# Antibody Fv substitutions against a DUF951 domain-containing protein

The target is a DUF951 domain-containing protein from the Terrabacteria group.

Target sequence: MYVEIHLGDIVRLRKPHPCGSYEWEVVRLGTDVGLVCQTCGRRVMLPRGVFNKRLKTIIKSAADTDNPADTADE

Starting Fv, with the heavy and light chains each numbered sequentially: VH: QVQLVQSGAEVKKTGSSVKVSCKASGYNFNIHGIHWVRQAPGQALEWMGHFLTKLDQTKYNDKFKGRVTLTVDRSMSTAYMELSSLRSEDTAMYYCKTTIGTFEYWGQGTMVTVSS VL: DIVMTQSPDSLAVSLGERATINCKSSQSLKIPGTSGNYLTWYQQKPGQPPKLLIYWASTRASGVPDRFSGSGSGTDFTLTISSLQAEDVAVYYCQNDLYLPNTFGQGTKVEIK

Backbone model:
């Protein structure tokens, strides 16, 4: 079953960014998925198919009514 | 609210060193890395390097390799940039920054003036 | 290192008129398989740190007025201010957001004519 992805989700991908980090915030959804590396802040775009194949897990879902305080600690 | 507050202006002589601090608040300092960027008066911005806090890793612009040291104090949520063997051309505004989601947060800048 | 070259170095524009700033990179910043490019625009006012305006060549950052737009692909990019306001007087920088070091253009100073 595919897991639905939302803007603001924190995800882990199967391959690291060149900086060594695996954790990204989803900042764009569409034909391409826009991501921001949580560690180095790089803004990356992946074709949706590539993103789907690389997605390992959703660490934190924005659809779970976030409290502003939650963005200060992860 | 996210804030980066830098140490005050410095006047230094050539050949000395300077250490600029950047105190972070309002986010998890241990997740988001700190980048350092400088700007000489009337000149373009220049990326100096970053400290990736979660990974405990640094990367430097090769133009500064050997003179720049980036460190952090996790207990104080503070990043540091040390530039050694100062030259007059190191006179610049020095900034720290971090990126969280679609937002960028910048320190207010630290003016470092280097004279003989 | 990727060289970023802006034109013009300085631009004087009447209030309400269109300002156009060009940026050229020495290598392609295009993201294969997508419509995106790793090109970022900053605005910097005197005495202030840079402010993120546009990333991925055409995506406005949060809170940026819609009179700011970015366009272009590959090596040639444009920042347009459709109707210049007094608060838009600043220096504008493009930045390579693809490879380290993330090099900046030399800047374009926008003034009121």
């Amino acid at each position: 079953m595919y897991v639905e992805i939302h803007l603001g989700d924190i995800v882990r991908l199967r391959k690291p960014h060149p900086c060594g980090s695996y954790e990204w915030e989803v900042v764009r959804l569409g034909t391409d998925v826009g991501l921001v590396c949580q560690t180095c802040g790089r803004r990356v775009m992946l074709p949706r198919g590539v993103f789907n194949k690389r997605l390992k897990t959703i660490i934190k879902s924005a659809a779970d009514t976030d409290n502003p305080a939650d963005t200060a600690d992860e | 609210q996210v804030q980066l507050v830098q140490s005050g202006a410095e006047v230094k002589k050539t050949g000395s060193s300077v250490k600029v601090s950047c105190k972070a608040s309002g986010y998890n300092f241990n997740i988001h890395g700190i980048h350092w960027v400088r700007q000489a008066p009337g000149q373009a911005l220049e990326w100096m390097g970053h400290f990736l806090t979660k990974l405990d890793q640094t990367k430097y612009n090769d133009k500064f390799k050997g003179r720049v040291t980036l460190t952090v104090d996790r207990s104080m949520s503070t990043a540091y940039m040390e530039l050694s063997s100062l030259r007059s051309e190191d006179t610049a505004m020095y900034y720290c920054k971090t990126t969280i989601g679609t937002f960028e947060y910048w320190g207010q800048g630290t003016m470092v003036t280097v004279s003989s | 290192d990727i060289v970023m070259t802006q034109s013009p170095d300085s631009l004087a524009v009447s209030l309400g008129e269109r300002a156009t700033i060009n940026c050229k990179s020495s290598q392609s910043l295009k993201i294969p398989g997508t419509s995106g490019n790793y090109l970022t625009w900053y605005q910097q006012k005197p005495g202030q740190p840079p402010k993120l305006l546009i990333y991925w060549a055409s995506t406005r950052a949060s809170g940026v007025p819609d009179r700011f737009s970015g366009s272009g692909s590959g090596t040639d990019f444009t920042l347009t201010i459709s109707s210049l306001q007094a608060e838009d007087v600043a220096v504008y920088y493009c930045q390579n957001d693809l490879y380290l070091p993330n090099t900046f253009g030399q800047g374009t100073k926008v003034e009121i004519k």

Nothing here is measured experimentally: all structures and binding effects are computational predictions.

## Step 1: light Leu98 to Ile

Where light Leu98 in CDR-L3 becomes Ile, predicted affinity climbs. Leu98 makes a backbone hydrogen bond to target Arg42, whereas Ile only grazes that residue, so the contacts do not explain the gain. The variant becomes the parent sequence, the best design so far, on which the next substitution is made.

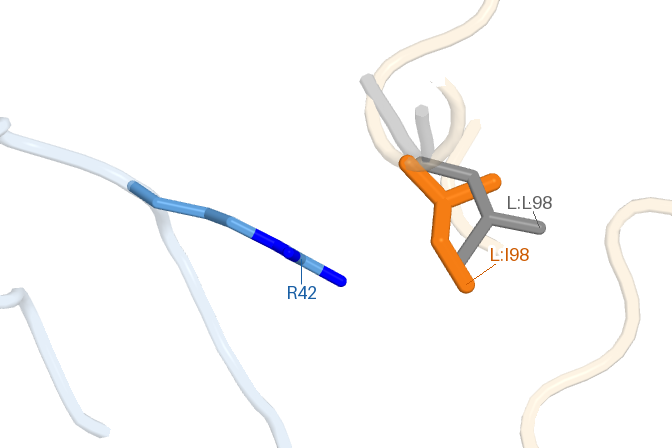
Light Leu98 to Ile beside target Arg42, with the old side chain in gray, the new one in orange and the target in blue. Throughout, dashed lines are the polar contacts of just the one model drawn; some don't hold up in repeat predictions, and the text doesn't count them.

## Step 2: light Asp97 to Glu

Under light Asp97 to Glu, predicted binding is essentially unaffected. Both acids form a salt bridge from CDR-L3 to target Arg43, although light Leu52 stops packing against that arginine. With the charge retained, the extra length appears tolerable. The parent sequence keeps Asp.

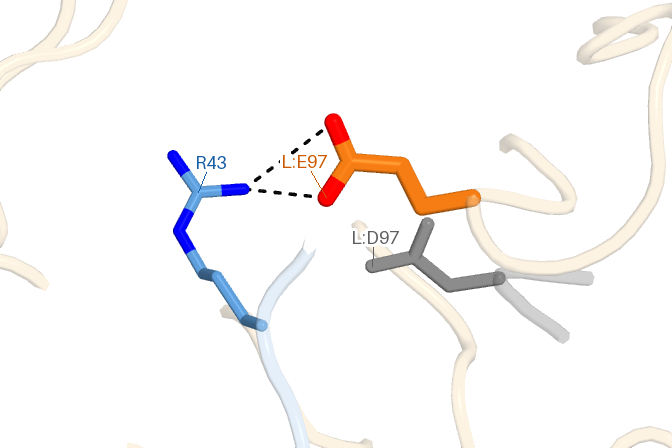
Light Asp97 to Glu, with target Arg43.

## Step 3: heavy Gly33 to Leu and Leu55 to Phe

Consider heavy Gly33 to Leu together with heavy Leu55 to Phe. Relative to the parent sequence, predicted affinity is sharply lowered. In CDR-H1, Leu33 keeps the backbone hydrogen bond to target Thr39 and adds packing against Cys40. In CDR-H2, Phe55 covers target Gly20, Ser21 and Thr39, as Leu does.

The losses lie nearby: heavy Ile31 leaves target Gln38, heavy His35 loses its hydrogen bond to the target Cys40 backbone, and heavy Lys54 trades its salt bridge with target Glu23 for packing on Thr39. Added bulk may displace a close-fitting surface, but neither substitution is tested alone. Both are dropped.

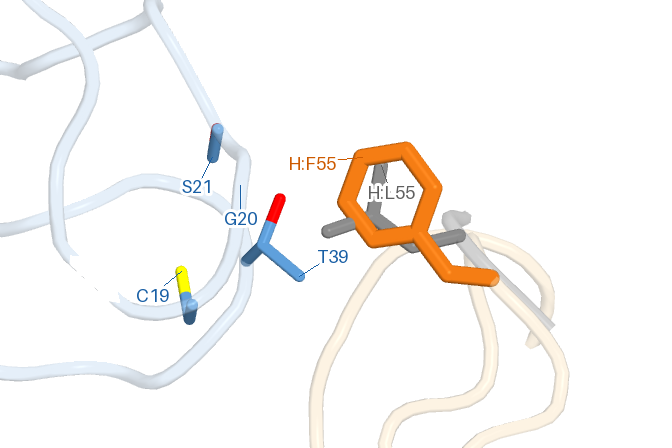
Heavy Leu55 to Phe, with target Cys19, Gly20, Ser21 and Thr39.

## Step 4: heavy His32 to Tyr and Lys54 to Leu

Heavy His32 to Tyr with heavy Lys54 to Leu is worth a look, because the pair severely impairs predicted binding. Tyr32 in CDR-H1 still rests against target Gln38 but lacks histidine's hydrogen bond to its backbone. Leu54 in CDR-H2 gives up the salt bridge to target Glu23 and merely brushes Thr39. Either lost polar contact could contribute, and neither substitution is kept.

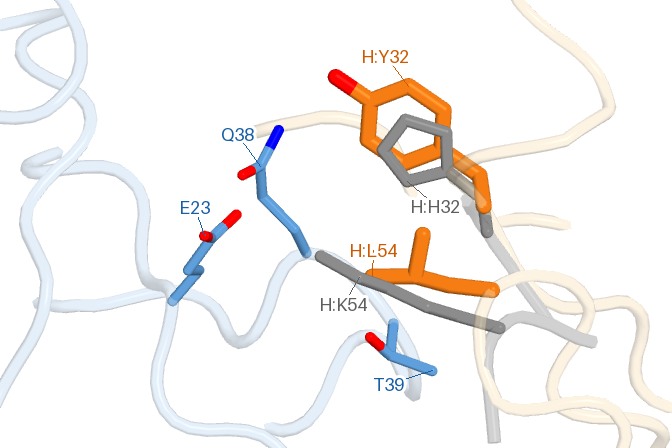
Heavy His32 to Tyr and Lys54 to Leu, with target Glu23, Gln38 and Thr39.

## Step 5: heavy Leu52 to Ile

Where heavy Leu52 becomes Ile, modelled affinity slips. From CDR-H2, leucine lies against target Cys19, Thr39 and Cys40, while isoleucine reaches only Cys19. Heavy Leu55 also loses target Ser21 and Thr39, though heavy Lys54 picks up Thr39. Since the isomers are similarly hydrophobic, branching next to the backbone probably fits this surface less well. Leu stays.

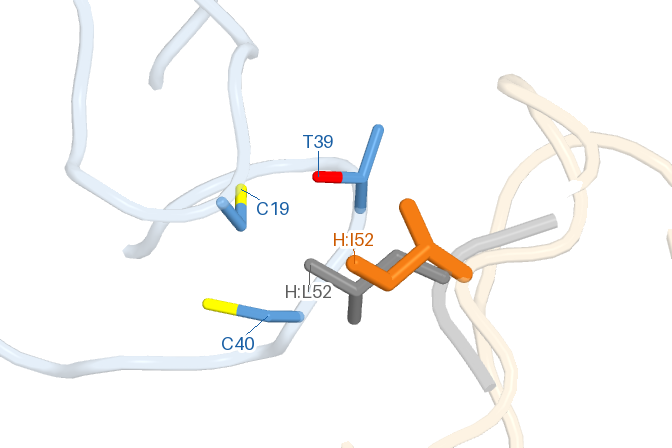
Heavy Leu52 to Ile, with target Cys19, Thr39 and Cys40.

## Step 6: light Leu100 to Tyr and Pro101 to Ser

Under light Leu100 to Tyr and light Pro101 to Ser, predicted binding is better. Neither original CDR-L3 residue contacts the target consistently. Tyr100 now skims target Pro18, Cys19 and Arg42, Ser101 makes no lasting contact, and neighboring light Tyr99 gains packing against Pro18. Light Tyr38 and Trp56 lose hydrogen bonds to the target backbone at Met45 and Arg43, respectively.

The loop may settle more favorably against the target, through the added ring, the removal of proline's constraint, or both. The pair enters the parent sequence.

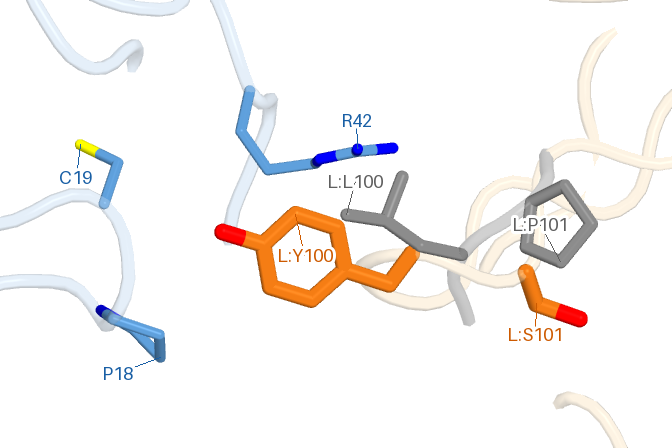
Light Leu100 to Tyr and Pro101 to Ser near target Pro18, Cys19 and Arg42, with the old binder overlaid on the new pose.

## Step 7: light Ser35 to Ala

Consider light Ser35 to Ala in CDR-L1. Predicted affinity is neither appreciably raised nor lowered. Serine hydrogen-bonds to target Asp32 through both backbone and side chain, and alanine keeps only the backbone bond. The hydroxyl therefore seems to add little. The parent sequence is unchanged.

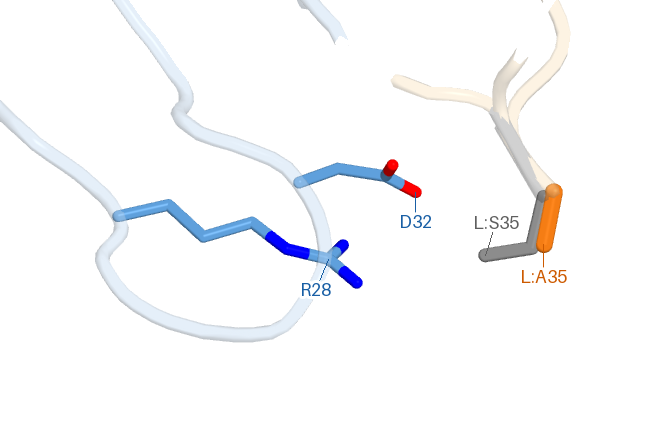
Light Ser35 to Ala, with target Arg28 and Asp32.

## Step 8: heavy Lys54 to Gly

Heavy Lys54 to Gly merits attention, because it hardly moves predicted binding. The salt bridge to target Glu23 disappears, leaving only a glancing contact with Thr39. That bridge looks dispensable, which suggests that the penalty in step 4 comes from heavy Tyr32, from leucine itself at heavy position 54, or from their combination. Lys is retained.

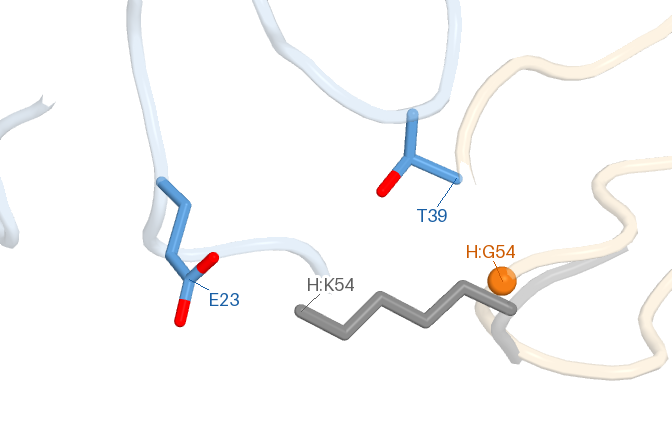
Heavy Lys54 to Gly, with target Glu23 and Thr39.

## Step 9: heavy Glu104 to Lys

Where heavy Glu104 in CDR-H3 becomes Lys, computed affinity falls. A salt bridge with target Arg43 gives way to two positive charges in close proximity. Lost attraction and added repulsion probably outweigh a new backbone hydrogen bond from heavy Thr102 to that arginine. Glu stays.

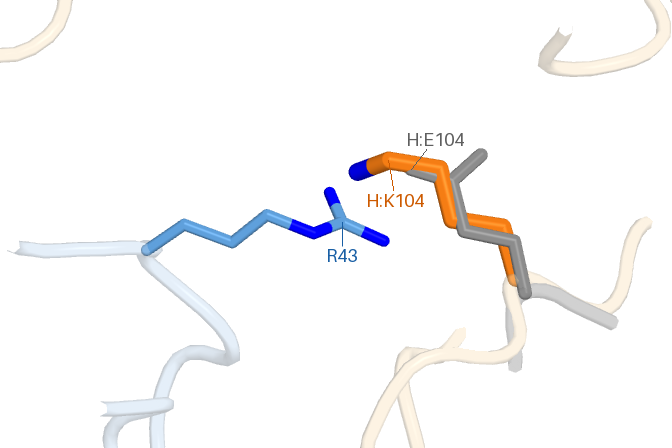
Heavy Glu104 to Lys, with target Arg43.

## Step 10: light Ile98 to Asp

Under light Ile98 to Asp, predicted binding improves. Both residues sit at the fringe of target Arg42, and the contact changes occur elsewhere. Light Tyr99 gains packing against target Cys19, and light Tyr100 against target Pro18. Light Tyr38 loses its packing on target Val44, and light Asp97 its backbone hydrogen bond to target Arg42.

Aspartate may help through longer-range attraction to the arginine or by adjusting the loop, as it forms no salt bridge of its own. It is carried into the parent sequence.

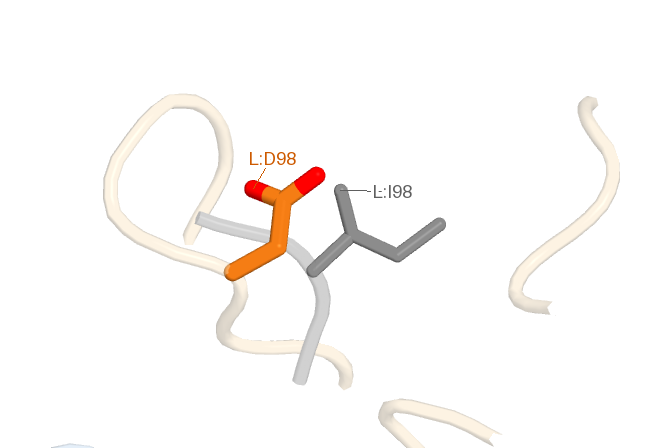
Light Ile98 to Asp, with no target residue near enough to be drawn.

## Step 11: light Thr40 to Leu

Consider light Thr40 to Leu in CDR-L1. Predicted affinity stays about level with the parent sequence. Either side chain only just reaches target Arg43, and light Leu52 loses its packing there. The extra hydrophobic bulk apparently finds nothing useful to cover, so Thr remains.

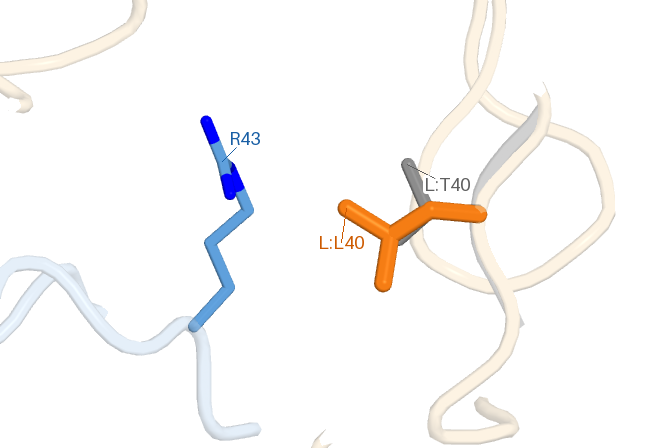
Light Thr40 to Leu, with target Arg43.

## Step 12: heavy His35 to Met and Gly101 to Leu

Heavy His35 to Met with heavy Gly101 to Leu deserves a look, because the pair greatly weakens predicted binding. Met35 in CDR-H1 loses histidine's hydrogen bond to the target Cys40 backbone and makes no stable contact. In CDR-H3, Gly101 lightly touches target Glu25, Val27 and Val36, whereas Leu presses against Val36 and Gln38.

Heavy His32 and Thr102 lose their packing on target Gln38 and Val27, respectively, although light Tyr38 regains target Val44 and Met45. The missing hydrogen bond, crowding by leucine, or both could be responsible. Both substitutions are discarded.

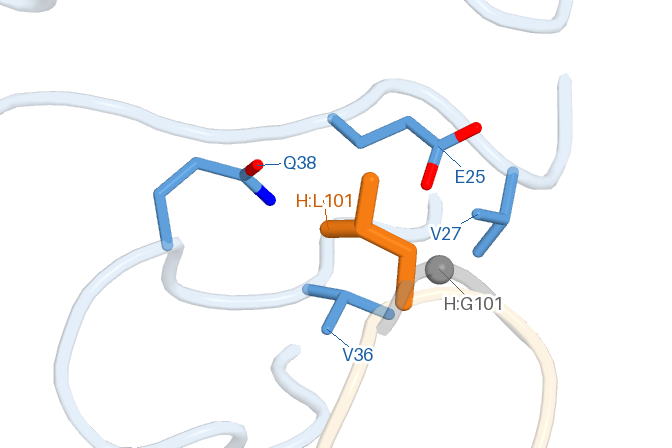
Heavy Gly101 to Leu, with target Glu25, Val27, Val36 and Gln38.

## Step 13: light Gly33 to Asn

Where light Gly33 in CDR-L1 becomes Asn, predicted affinity is preserved. Both residues make only marginal contact with target Asp32 and Pro47. There seems to be room for an amide, but it finds no hydrogen-bonding partner on the target. The parent sequence keeps Gly.

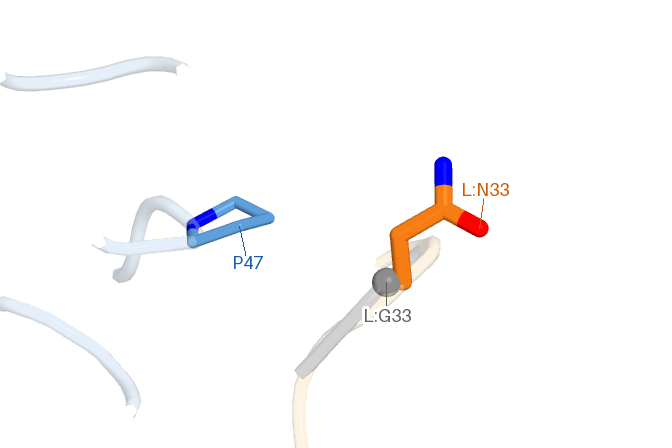
Light Gly33 to Asn, with target Pro47.

## Step 14: light Tyr99 to Val

Under light Tyr99 to Val, predicted binding is worse. The CDR-L3 tyrosine spans target His17, Pro18, Cys19 and Arg42, and valine keeps all but Cys19. A broad aromatic ring probably covers this patch more fully than a short branched side chain can. Tyr stays.

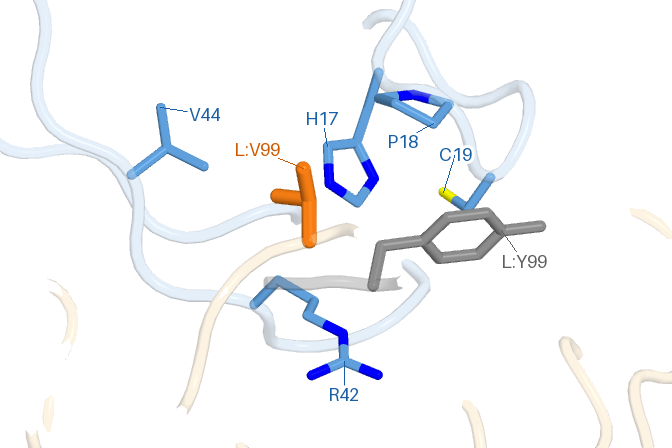
Light Tyr99 to Val, with target His17, Pro18, Cys19, Arg42 and Val44.

## Step 15: light Tyr38 to His

Consider light Tyr38 to His in CDR-L1. Modelled affinity is much the same as that of the parent sequence. By this point tyrosine only brushes target Arg43 and Val44, and histidine brushes Arg43 alone. A smaller ring seems to have little to lose here. The substitution is not adopted.

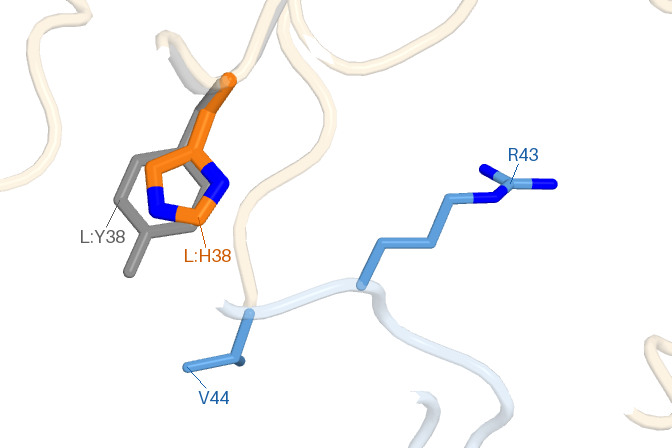
Light Tyr38 to His, with target Arg43 and Val44.

## Step 16: light Pro32 to Leu

Light Pro32 to Leu is worth noting, because it leaves predicted binding about where it is. Proline in CDR-L1 has a faint contact with target Pro47, and leucine has no persistent one. Neither that contact nor proline's rigidity appears important. The parent sequence stands.

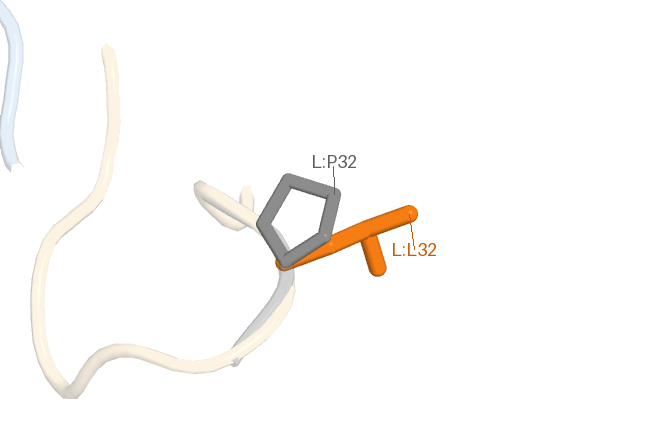
Light Pro32 to Leu, with no target residue within drawing range.

## Step 17: light Asp98 to Lys

Where light Asp98 becomes Lys, predicted affinity drops. Position 98 remains at the edge of target Arg42, and light Asp97 and Asn102 even gain hydrogen bonds to that arginine. The decline fits a preference for negative charge nearby, although charge cannot explain why Ile outperforms Leu in step 1. Asp is kept.

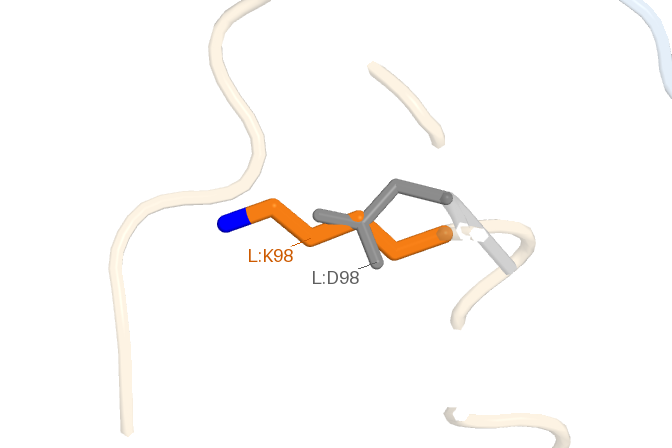
Light Asp98 to Lys, with no target residue close enough to show.

## Step 18: light Tyr99 to Pro

Under light Tyr99 to Pro, computed binding is weaker. Packing against target His17, Pro18, Cys19 and Arg42 dwindles to light touches on His17, Pro18, Arg42 and Val44. A new backbone hydrogen bond from light Ser101 to target Arg42 does not compensate. As with valine, losing the large ring is the likely cost, and Tyr is retained.

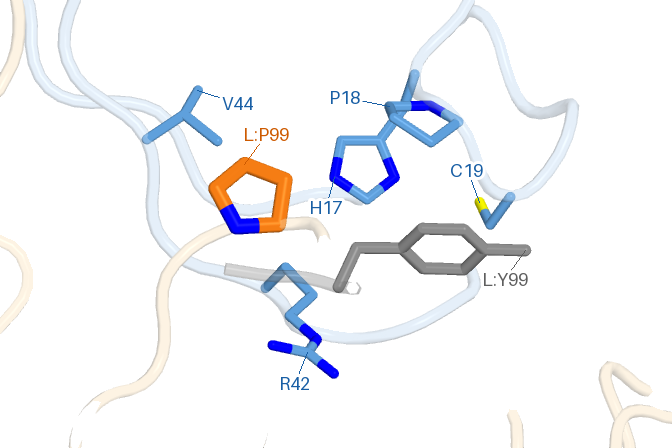
Light Tyr99 to Pro, with target His17, Pro18, Cys19, Arg42 and Val44.

## The resulting design

The best design comes from step 10 and differs from the start by light Leu98 to Asp, Leu100 to Tyr and Pro101 to Ser. It is predicted to bind far better than the starting Fv, with a confidently modelled interface.

Final sequence: VH: QVQLVQSGAEVKKTGSSVKVSCKASGYNFNIHGIHWVRQAPGQALEWMGHFLTKLDQTKYNDKFKGRVTLTVDRSMSTAYMELSSLRSEDTAMYYCKTTIGTFEYWGQGTMVTVSS VL: DIVMTQSPDSLAVSLGERATINCKSSQSLKIPGTSGNYLTWYQQKPGQPPKLLIYWASTRASGVPDRFSGSGSGTDFTLTISSLQAEDVAVYYCQNDDYYSNTFGQGTKVEIK

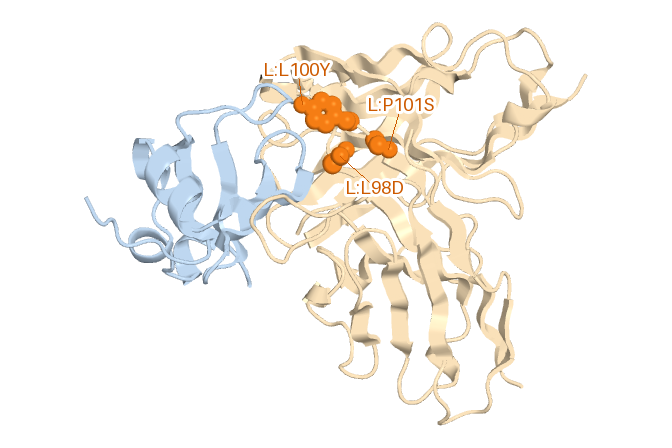
The final complex, with the target in pale blue, the binder in pale orange and the side chains that differ from the start as orange spheres.

## What the target wants from a binder

The predictions favor acidic residues near target Arg42 and Arg43. Heavy Glu104 pairs with Arg43, light Asp97 pairs with Arg42 in the final model, and light Asp98 lies nearby. Lysine is disfavored at heavy 104 and light 98.

Against the target's His17 to Cys19 loop, they favor a large aromatic at light 99, rather than Val or Pro, along with the light Tyr100 and Ser101 pair. Light Trp56 covers target Val27, Arg28, Gly34 and Arg43 to Met45, but its replacement is untested.

Around target Gln38 to Cys40, the predictions favor the existing close fit, with Leu rather than Ile at heavy 52. Heavy His32, Gly33 and His35 hydrogen-bond to the target backbone and are best preserved, as are heavy Leu55 and Gly101, though the evidence for these comes only from paired substitutions. Extra bulk in this region is risky even when it adds contacts.

Heavy 54 tolerates Gly, and light 32, 33, 35, 38 and 40 each accept the substitution tried, without a predicted gain.